Reading a nanobody interface on halocyanin, one swap at a time

The target is halocyanin, from the salt-loving archaea of the order Halobacteriales; the sequence used may be a single domain of it. Halocyanins are small blue copper proteins that carry electrons.

Target sequence, halocyanin: MSASGFLPYRVETKVGETLRFVNTNSRLHTVTAYQDRIPEDADYFASGGFETEKEARDAWVKRLGGALGTGETFEYTFSVAGTYHYFCVPHEIGGMVGIIEVRD

The binder is a nanobody, a single antibody domain that reaches its target mainly through three loops, CDR1, CDR2 and CDR3. Residues in both chains are numbered sequentially along the sequence shown, not by an antibody scheme.

Starting nanobody sequence: QVQLQESGGGLVQAGGSLRLSCKASGIISSIDYLTWYRQAPGKERELVALITNKDPTYTVDSVKGRFTISRDNVQNTVYLEMNNLKPEDTAVYYCNAERLRLLEDYWGQGTQVTVSS

Predicted starting complex, target first:
């Protein structure tokens, strides 16, 4: 993660592989899925372990929930193939979004 | 444009306290996050504490319980109250203001904090 975006913007991976999101800068970030933009049968994912997008957004607004500081990581293993759209809660308005393509 | 000016730094003995101030000018209602960073010699700048325009604060673990960030909206000033200071807190402390919609942030010039053992 960078101050202005996810790098790379698009990541390809396979079912069963674990992705590690690393905050490499001094700002706080989150990794937060768009609940309506992940495969139908996929589990929701967010840094902080929230189960819905609403829960993840509310946690950030109320207590900065899901925050990843410098060098902190969030890891996730994808079990359903498809396209996953995600974002950083505080920096979404500035275009901090990303795409994960998970293949069989 | 936002101009930021830090003040309140200085030399203090370990165990002592300081209160840093950061006065903002120009843009009052558009600042989303106000953050204190610090940079020790030869090290990268690190986030110390952040306050949002809605109340929540974040404080890095190394200063949790010792440092408190606060905001005075009338005076457009952000404070960092530093208690039980340790030599490892020695650094230049910077104030930062972030306006998310404009992808802009602003930095002050910094204030030196030196903690003697």
């Amino acid at each position: 993660m960078s101050a202005s975006g996810f790098l790379p913007y698009r990541v390809e991976t396979k079912v069963g592989e674990t992705l590690r999101f690393v905050n490499t800068n001094s700002r706080l970030h989150t990794v937060t899925a768009y609940q309506d933009r992940i495969p139908e049968d996929a589990d929701y994912f967010a840094s902080g372990g929230f189960e819905t997008e609403k829960e993840a957004r509310d946690a950030w607004v109320k207590r900065l929930g899901g925050a990843l500081g410098t060098g902190e990581t969030f890891e996730y293993t994808f079990s359903v193939a498809g396209t996953y759209h995600y974002f950083c809660v505080p920096h979404e308005i500035g275009g901090m979004v990303g795409i994960i393509e998970v293949r069989d | 444009q936002v101009q930021l000016q830090e003040s309140g730094g200085g030399l203090v003995q370990a165990g002592g306290s300081l209160r840093l101030s950061c006065k903002a000018s120009g843009i009052i209602s558009s600042i989303d996050y106000l953050t204190w960073y610090r940079q020790a010699p030869g090290k990268e700048r690190e986030l110390v504490a952040l306050i949002t325009n809605k109340d929540p604060t974040y404080t890095v673990d190394s200063v949790k319980g010792r440092f408190t960030i606060s905001r005075d909206n009338v005076q457009n000033t952000v404070y960092l109250e530093m208690n039980n200071l340790k030599p490892e807190d020695t650094a230049v402390y910077y104030c930062n203001a972030e306006r998310l919609r404009l992808l802009e942030d602003y930095w002050g010039q910094g204030t030196q904090v030196t903690v003697s053992s």

The site on the target is mixed in character. Trp60, Val61 and Lys62 lie in a helix, followed by the loop residues Arg63, Leu64, Ala67 and Gly69. Ser26, Arg27 and Leu28 form a second loop, Pro90 and His91 a third, and Ile93 and Gly94 a short helical stretch. Glu72 sits on a strand at the edge. The site therefore offers greasy surface, several positive charges and one nearby negative charge.

In the starting model, the binder's Tyr33 in CDR1 met the target's Trp60 and Pro90. Pro56 and Tyr58 in CDR2 covered Lys62, Leu64, Leu28 and Ala67. In CDR3, Glu98 and Asp105 paired with Arg27, while Leu100 rested on Pro90. Structures and effects alike are computed: each reported effect rests on how a structure prediction model scored the interface, not on a measurement.

Each step below made one swap in the best design so far, called the reference.

Step 1. Tyr58 to Arg, in CDR2. The predicted effect was negative, so the starting design stayed the reference. Tyr58 had lain against the target's Leu28 and Ala67. With Arg there, the model gave no placement reliable enough to read contacts from. A likely reason is that a charged, non-aromatic chain is a poor replacement for a tyrosine ring on a largely nonpolar patch.

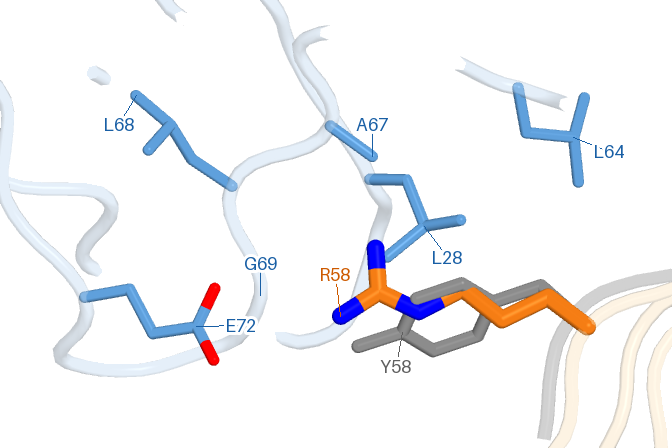
Tyr58 to Arg, with the old side chain in gray, the new one in orange and target residues including Leu28, Ala67 and Glu72 in blue. Here and below, any dashes link polar atoms that lie close in one sampled model; the text goes by what most predictions agree on, which may be fewer bonds.

Step 2. Pro56 to Ala, in CDR2. This swap was predicted to stabilize the complex, and the design carrying Ala56 became the reference. Pro56 had touched the target's Lys62 and Leu64; Ala56 touched Arg63 and Leu64 instead. The contact with Leu64 survived and a neighboring one changed, which is too small a shift to account for the gain with any confidence.

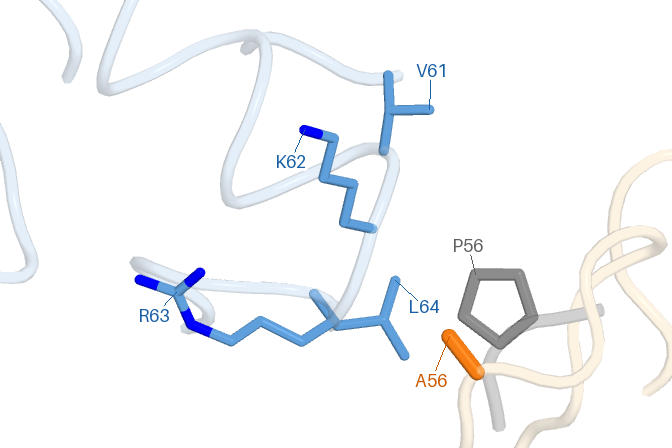
Pro56 to Ala, shown with the target's Val61, Lys62, Arg63 and Leu64.

Step 3. Lys54 to Ile, in CDR2. The swap was predicted to be harmless, with no real change either way, and the reference kept Lys54. The lysine had made only a glancing contact with the target's Val61, and the isoleucine made similarly light ones with Val61 and Lys62. Elsewhere, the binder's Leu50 now rested on Leu64. A residue that contributes so little can probably be exchanged at little cost.

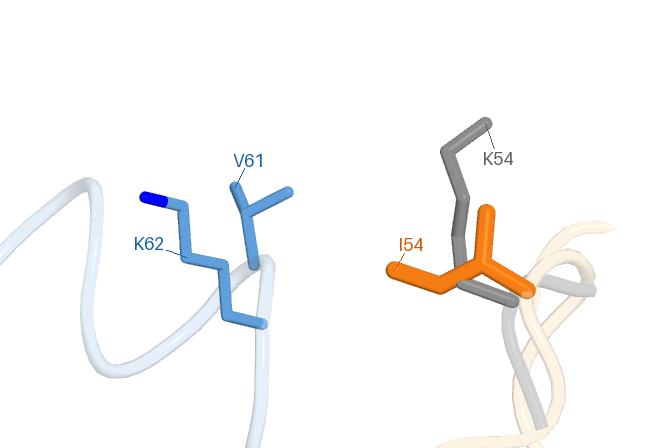
Lys54 to Ile, shown with the target's Val61 and Lys62.

Step 4. Tyr33 to Trp, in CDR1. The predicted effect was strongly negative, and the reference was unchanged. Tyr33 had hydrogen-bonded to the target's Trp60 and lain against both Trp60 and Pro90. The tryptophan variant had no trustworthy placement, so its own contacts cannot be described. Trp keeps the aromatic character but is larger and lacks tyrosine's hydroxyl, and either difference may have mattered.

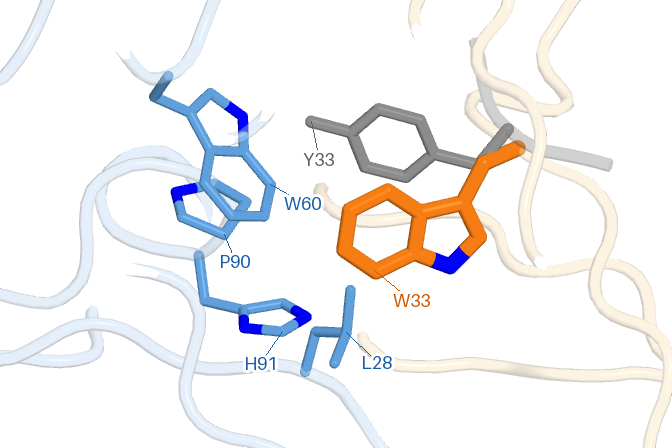
Tyr33 to Trp, shown with the target's Leu28, Trp60, Pro90 and His91.

Step 5. Glu98 to Lys, in CDR3. This was predicted to destabilize the complex severely, and Glu98 was kept. The glutamate had formed a salt bridge with the target's Arg27. Lysine reverses the charge, so attraction would be expected to give way to repulsion. The model no longer positioned the binder with confidence, which fits that inference without proving it.

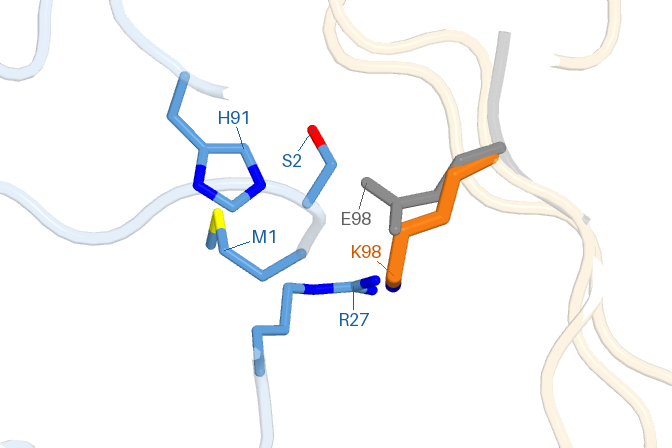
Glu98 to Lys, with the variant laid onto the earlier design's pose, near the target's Arg27 and His91.

Step 6. Leu50 to Ala, in CDR2. The swap was predicted to be very harmful, and the reference stood. Leu50 had made only light contact with the target's Leu28 and Leu64, so the size of the loss is more than those contacts would suggest. Alanine is much smaller and would cover less nonpolar surface, which may be part of the answer. The variant's interface was too uncertain to say more.

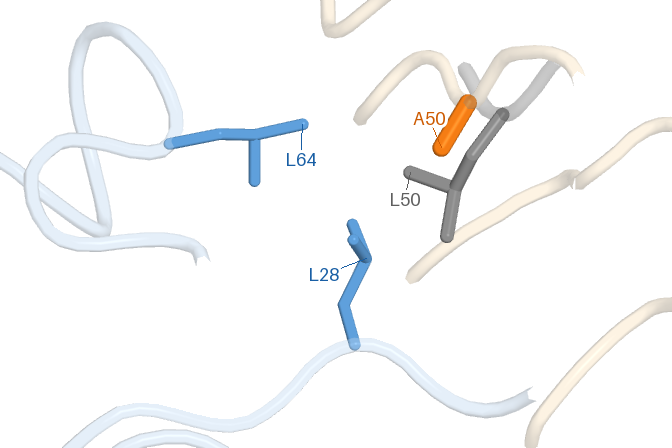
Leu50 to Ala, shown with the target's Leu28 and Leu64.

Step 7. Tyr58 to Leu, in CDR2. The predicted effect was negative, and large; Tyr58 stayed in the reference. The tyrosine had again been lying on the target's Leu28 and Ala67. Leucine is nonpolar, as this patch might seem to invite, yet the model found no dependable pose. Greasiness alone was apparently not enough, and the missing aromatic ring is a plausible cause.

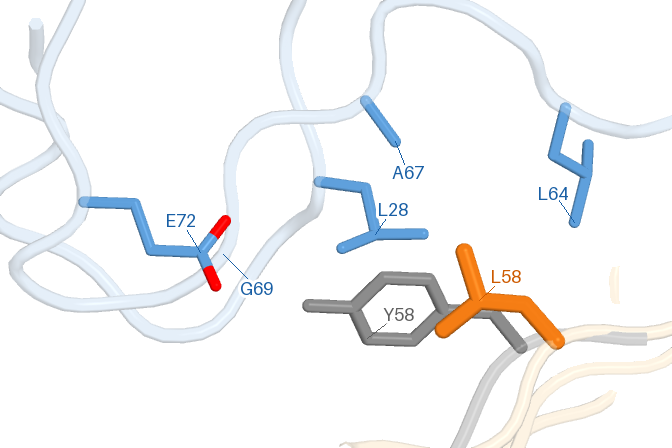
Tyr58 to Leu, shown with the target's Leu28, Leu64, Ala67 and Glu72.

Step 8. Tyr58 to Met, in CDR2. This too was predicted to destabilize the complex strongly, and the reference did not change. Methionine is longer and more flexible than leucine, but likewise has no ring. The contacts Tyr58 had made with Leu28 and Ala67 could not be traced in the variant, whose placement was unreliable. The result is consistent with a need for an aromatic side chain here.

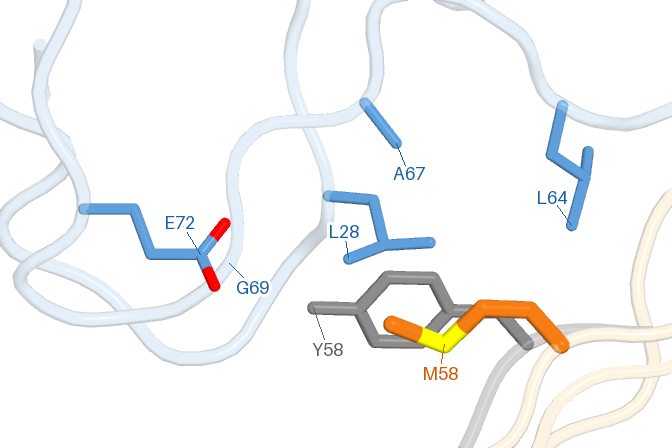
Tyr58 to Met, shown with the target's Leu28, Leu64, Ala67 and Glu72.

Step 9. Thr52 to Ile, in CDR2. A strongly harmful effect was predicted, and the reference retained Thr52. The threonine had rested against the target's Leu64. Isoleucine could in principle have offered that leucine more nonpolar surface, but the modelled interface lost its definition. Ile is bulkier than Thr and has no hydroxyl, so size, polarity or both may be at fault.

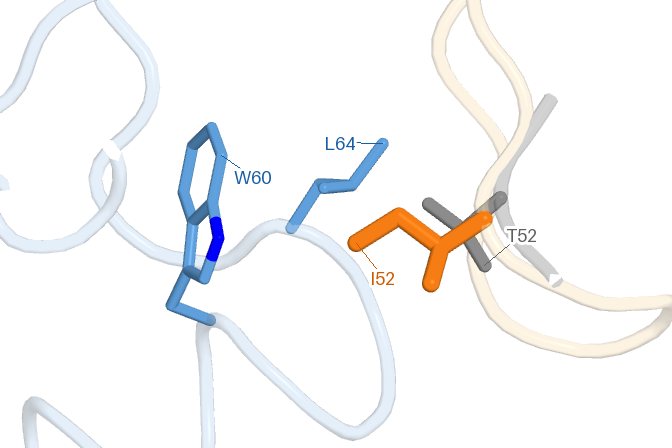
Thr52 to Ile, shown with the target's Trp60 and Leu64.

Step 10. Leu100 to Phe, in CDR3. The swap was predicted to be highly damaging, and Leu100 was kept. Leu100 had sat against the target's Pro90. Phenylalanine is also nonpolar, so a change in polarity is an unlikely explanation; its larger ring may simply not have been accommodated. No confident arrangement was available to check this.

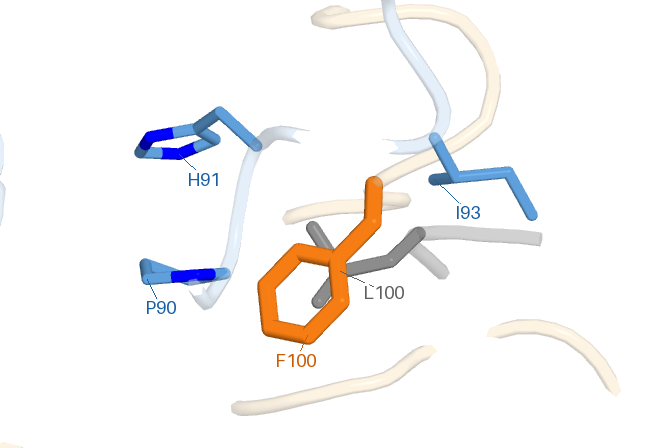
Leu100 to Phe, shown with the target's Pro90, His91 and Ile93.

Step 11. Ala56 to Trp, in CDR2. The complex was predicted to be strongly destabilized, and the reference kept Ala56. The small alanine had touched the target's Arg63 and Leu64. Tryptophan, the largest side chain, might have been expected to cover more of that surface, but the model could not place the variant securely. Excess bulk is the simplest inference.

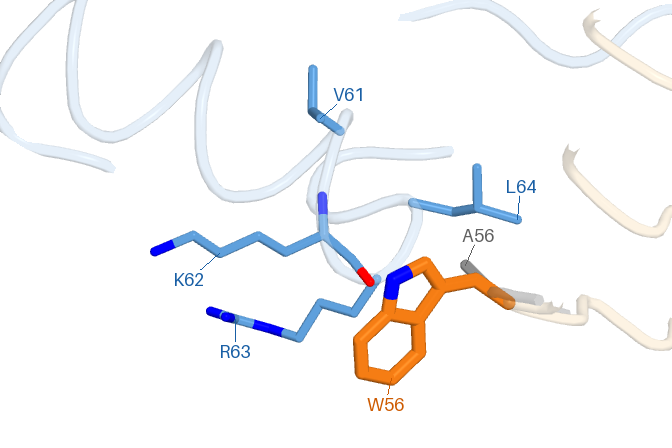
Ala56 to Trp, shown with the target's Val61, Lys62, Arg63 and Leu64.

Step 12. Thr52 to Ser, in CDR2. The predicted effect was positive, and the design with Ser52 alongside Ala56 became the reference. Ser52 itself lost the contact Thr52 had made with the target's Leu64. In its place, the binder's Leu50 now packed against Leu64, and Glu98 hydrogen-bonded to His91. Serine is smaller than threonine but still polar, and may have let its neighbors settle better.

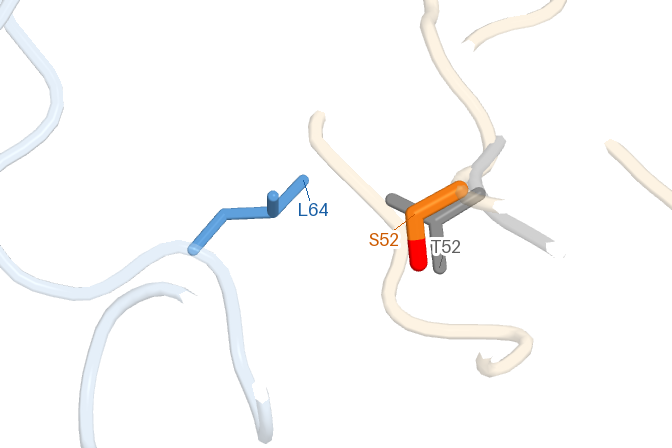
Thr52 to Ser, shown with the target's Leu64.

Step 13. Tyr58 to Arg, in CDR2, the same swap as in step 1 but now beside Ala56 and Ser52. It was again predicted to be harmful, and Tyr58 stayed. This time the contacts could be read: Arg58 still lay on Leu28 and Ala67, and gained a salt bridge with the target's Glu72. The binder's Asp61, a like charge near Glu72, was also no longer close to it. Even so, the design fared worse, so the added charge pairing apparently did not repay the loss of the tyrosine.

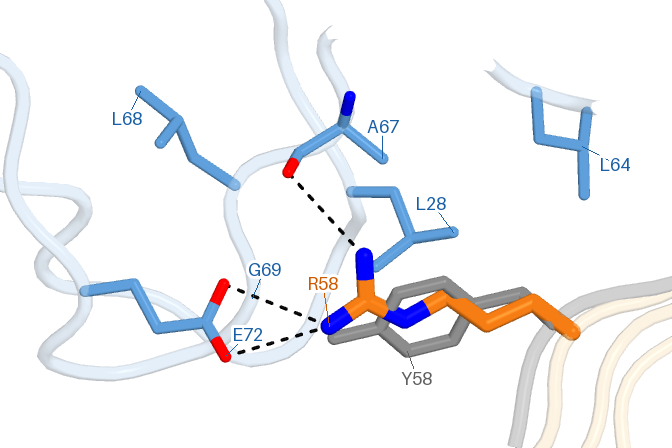
Tyr58 to Arg in the newer design, shown with the target's Leu28, Ala67 and Glu72.

Step 14. Ala56 to Glu, in CDR2. The predicted effect was strongly negative, and the reference was left as it was. With Lys62 and Arg63 of the target close by, a negative charge looked reasonable on paper. Yet the variant had no reliable pose, and the alanine's contacts with Arg63 and Leu64 could not be recovered. Glutamate is larger than alanine, and its size may have outweighed any benefit of charge.

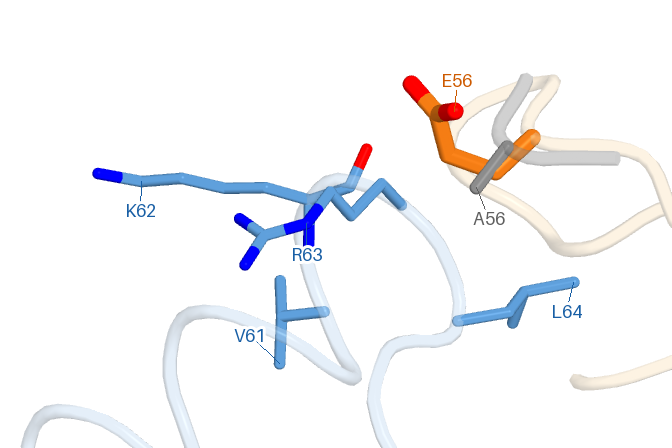
Ala56 to Glu, shown with the target's Val61, Lys62, Arg63 and Leu64.

Step 15. Asp105 to Tyr, in CDR3. This swap was predicted to destabilize the complex, and Asp105 was retained. The aspartate had formed a salt bridge with the target's Arg27. Tyr105 still lay against Arg27, but without a negative charge to pair with it. Contact was kept while the charge pairing was lost, which probably explains the decline.

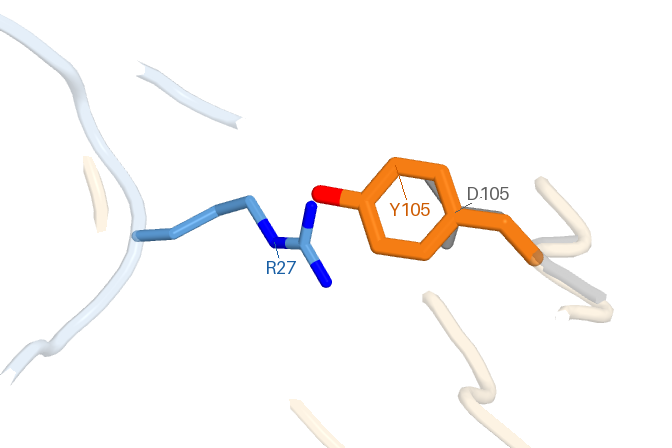
Asp105 to Tyr, shown with the target's Arg27.

Step 16. Leu100 to Tyr, in CDR3. The predicted effect was negative, though less severe than with Phe at this position, and the reference kept Leu100. The leucine had rested on the target's Pro90; the tyrosine moved its contact to Ile93. As with Phe, a larger ring seems to suit this spot less well than a compact leucine.

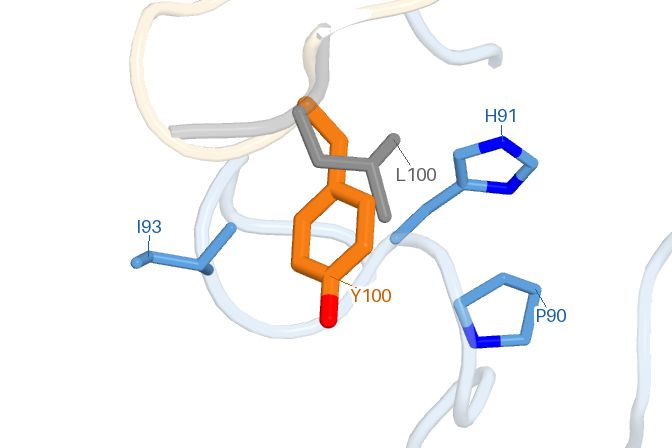
Leu100 to Tyr, shown with the target's Pro90, His91 and Ile93.

Step 17. Arg99 to Leu, in CDR3. The swap was predicted to be helpful, and Leu99 joined Ser52 and Ala56 in the reference. Neither the arginine nor the leucine made a lasting contact with the target, so the contacts do not explain the gain. It could be an indirect effect within the binder, but nothing here shows one.

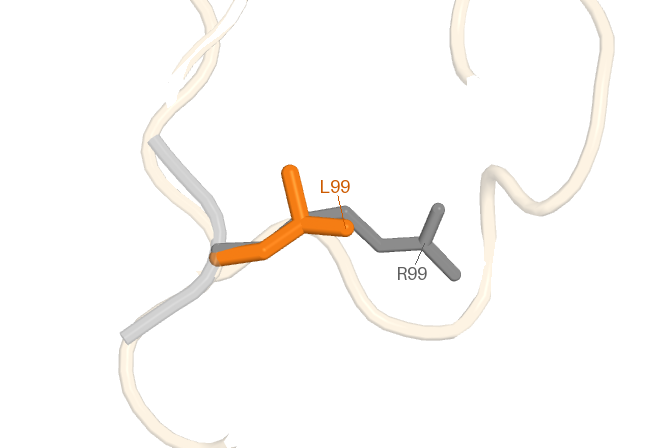
Arg99 to Leu, with no target residue close enough to be drawn.

The best design overall was the one reached at step 17. It differs from the start by Thr52 to Ser, Pro56 to Ala and Arg99 to Leu, and was predicted to be far better than the start, with moderate confidence in its modelled interface.

Final nanobody sequence: QVQLQESGGGLVQAGGSLRLSCKASGIISSIDYLTWYRQAPGKERELVALISNKDATYTVDSVKGRFTISRDNVQNTVYLEMNNLKPEDTAVYYCNAELLRLLEDYWGQGTQVTVSS

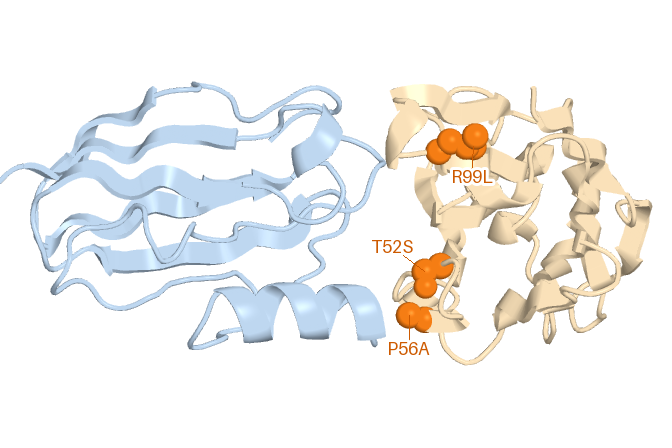
The whole final complex, with the target in pale blue, the binder in pale orange and the side chains that differ from the start as orange spheres.

What this target wants from a binder, as far as the predictions go, is a few well-fitted side chains. At position 58, facing Leu28 and Ala67, they favor tyrosine: Arg, Leu and Met all did worse, and Arg did so in two versions of the design, even with a salt bridge to Glu72. At position 33, facing Trp60 and Pro90, they favor tyrosine over the larger tryptophan.

The target's Arg27 calls for negative charge. Glu98 and Asp105 both pair with it, and both replacements, one reversing the charge and one removing it, were predicted to be harmful.

Around Leu64, the predictions favor restraint. Position 56 did best with alanine, ahead of proline and well ahead of Trp and Glu. Position 52 did best with serine, ahead of threonine and well ahead of isoleucine. Position 50 seems to need leucine rather than alanine. Near Pro90, position 100 favors leucine over either aromatic residue tried.

Two positions warrant more caution. Position 54 tolerated Lys or Ile about equally, and the benefit of leucine at position 99 has no visible cause at the interface. Tyr37, Leu47 and Arg101 also touch the target but were never varied, so their importance is untested. So is that of Asp61, whose negative charge lies close to Glu72 in the final model.

The things to avoid, then, are positive charge facing Arg27, bulky side chains at positions 52, 56 and 100, and the assumption that one more contact or salt bridge must improve a design.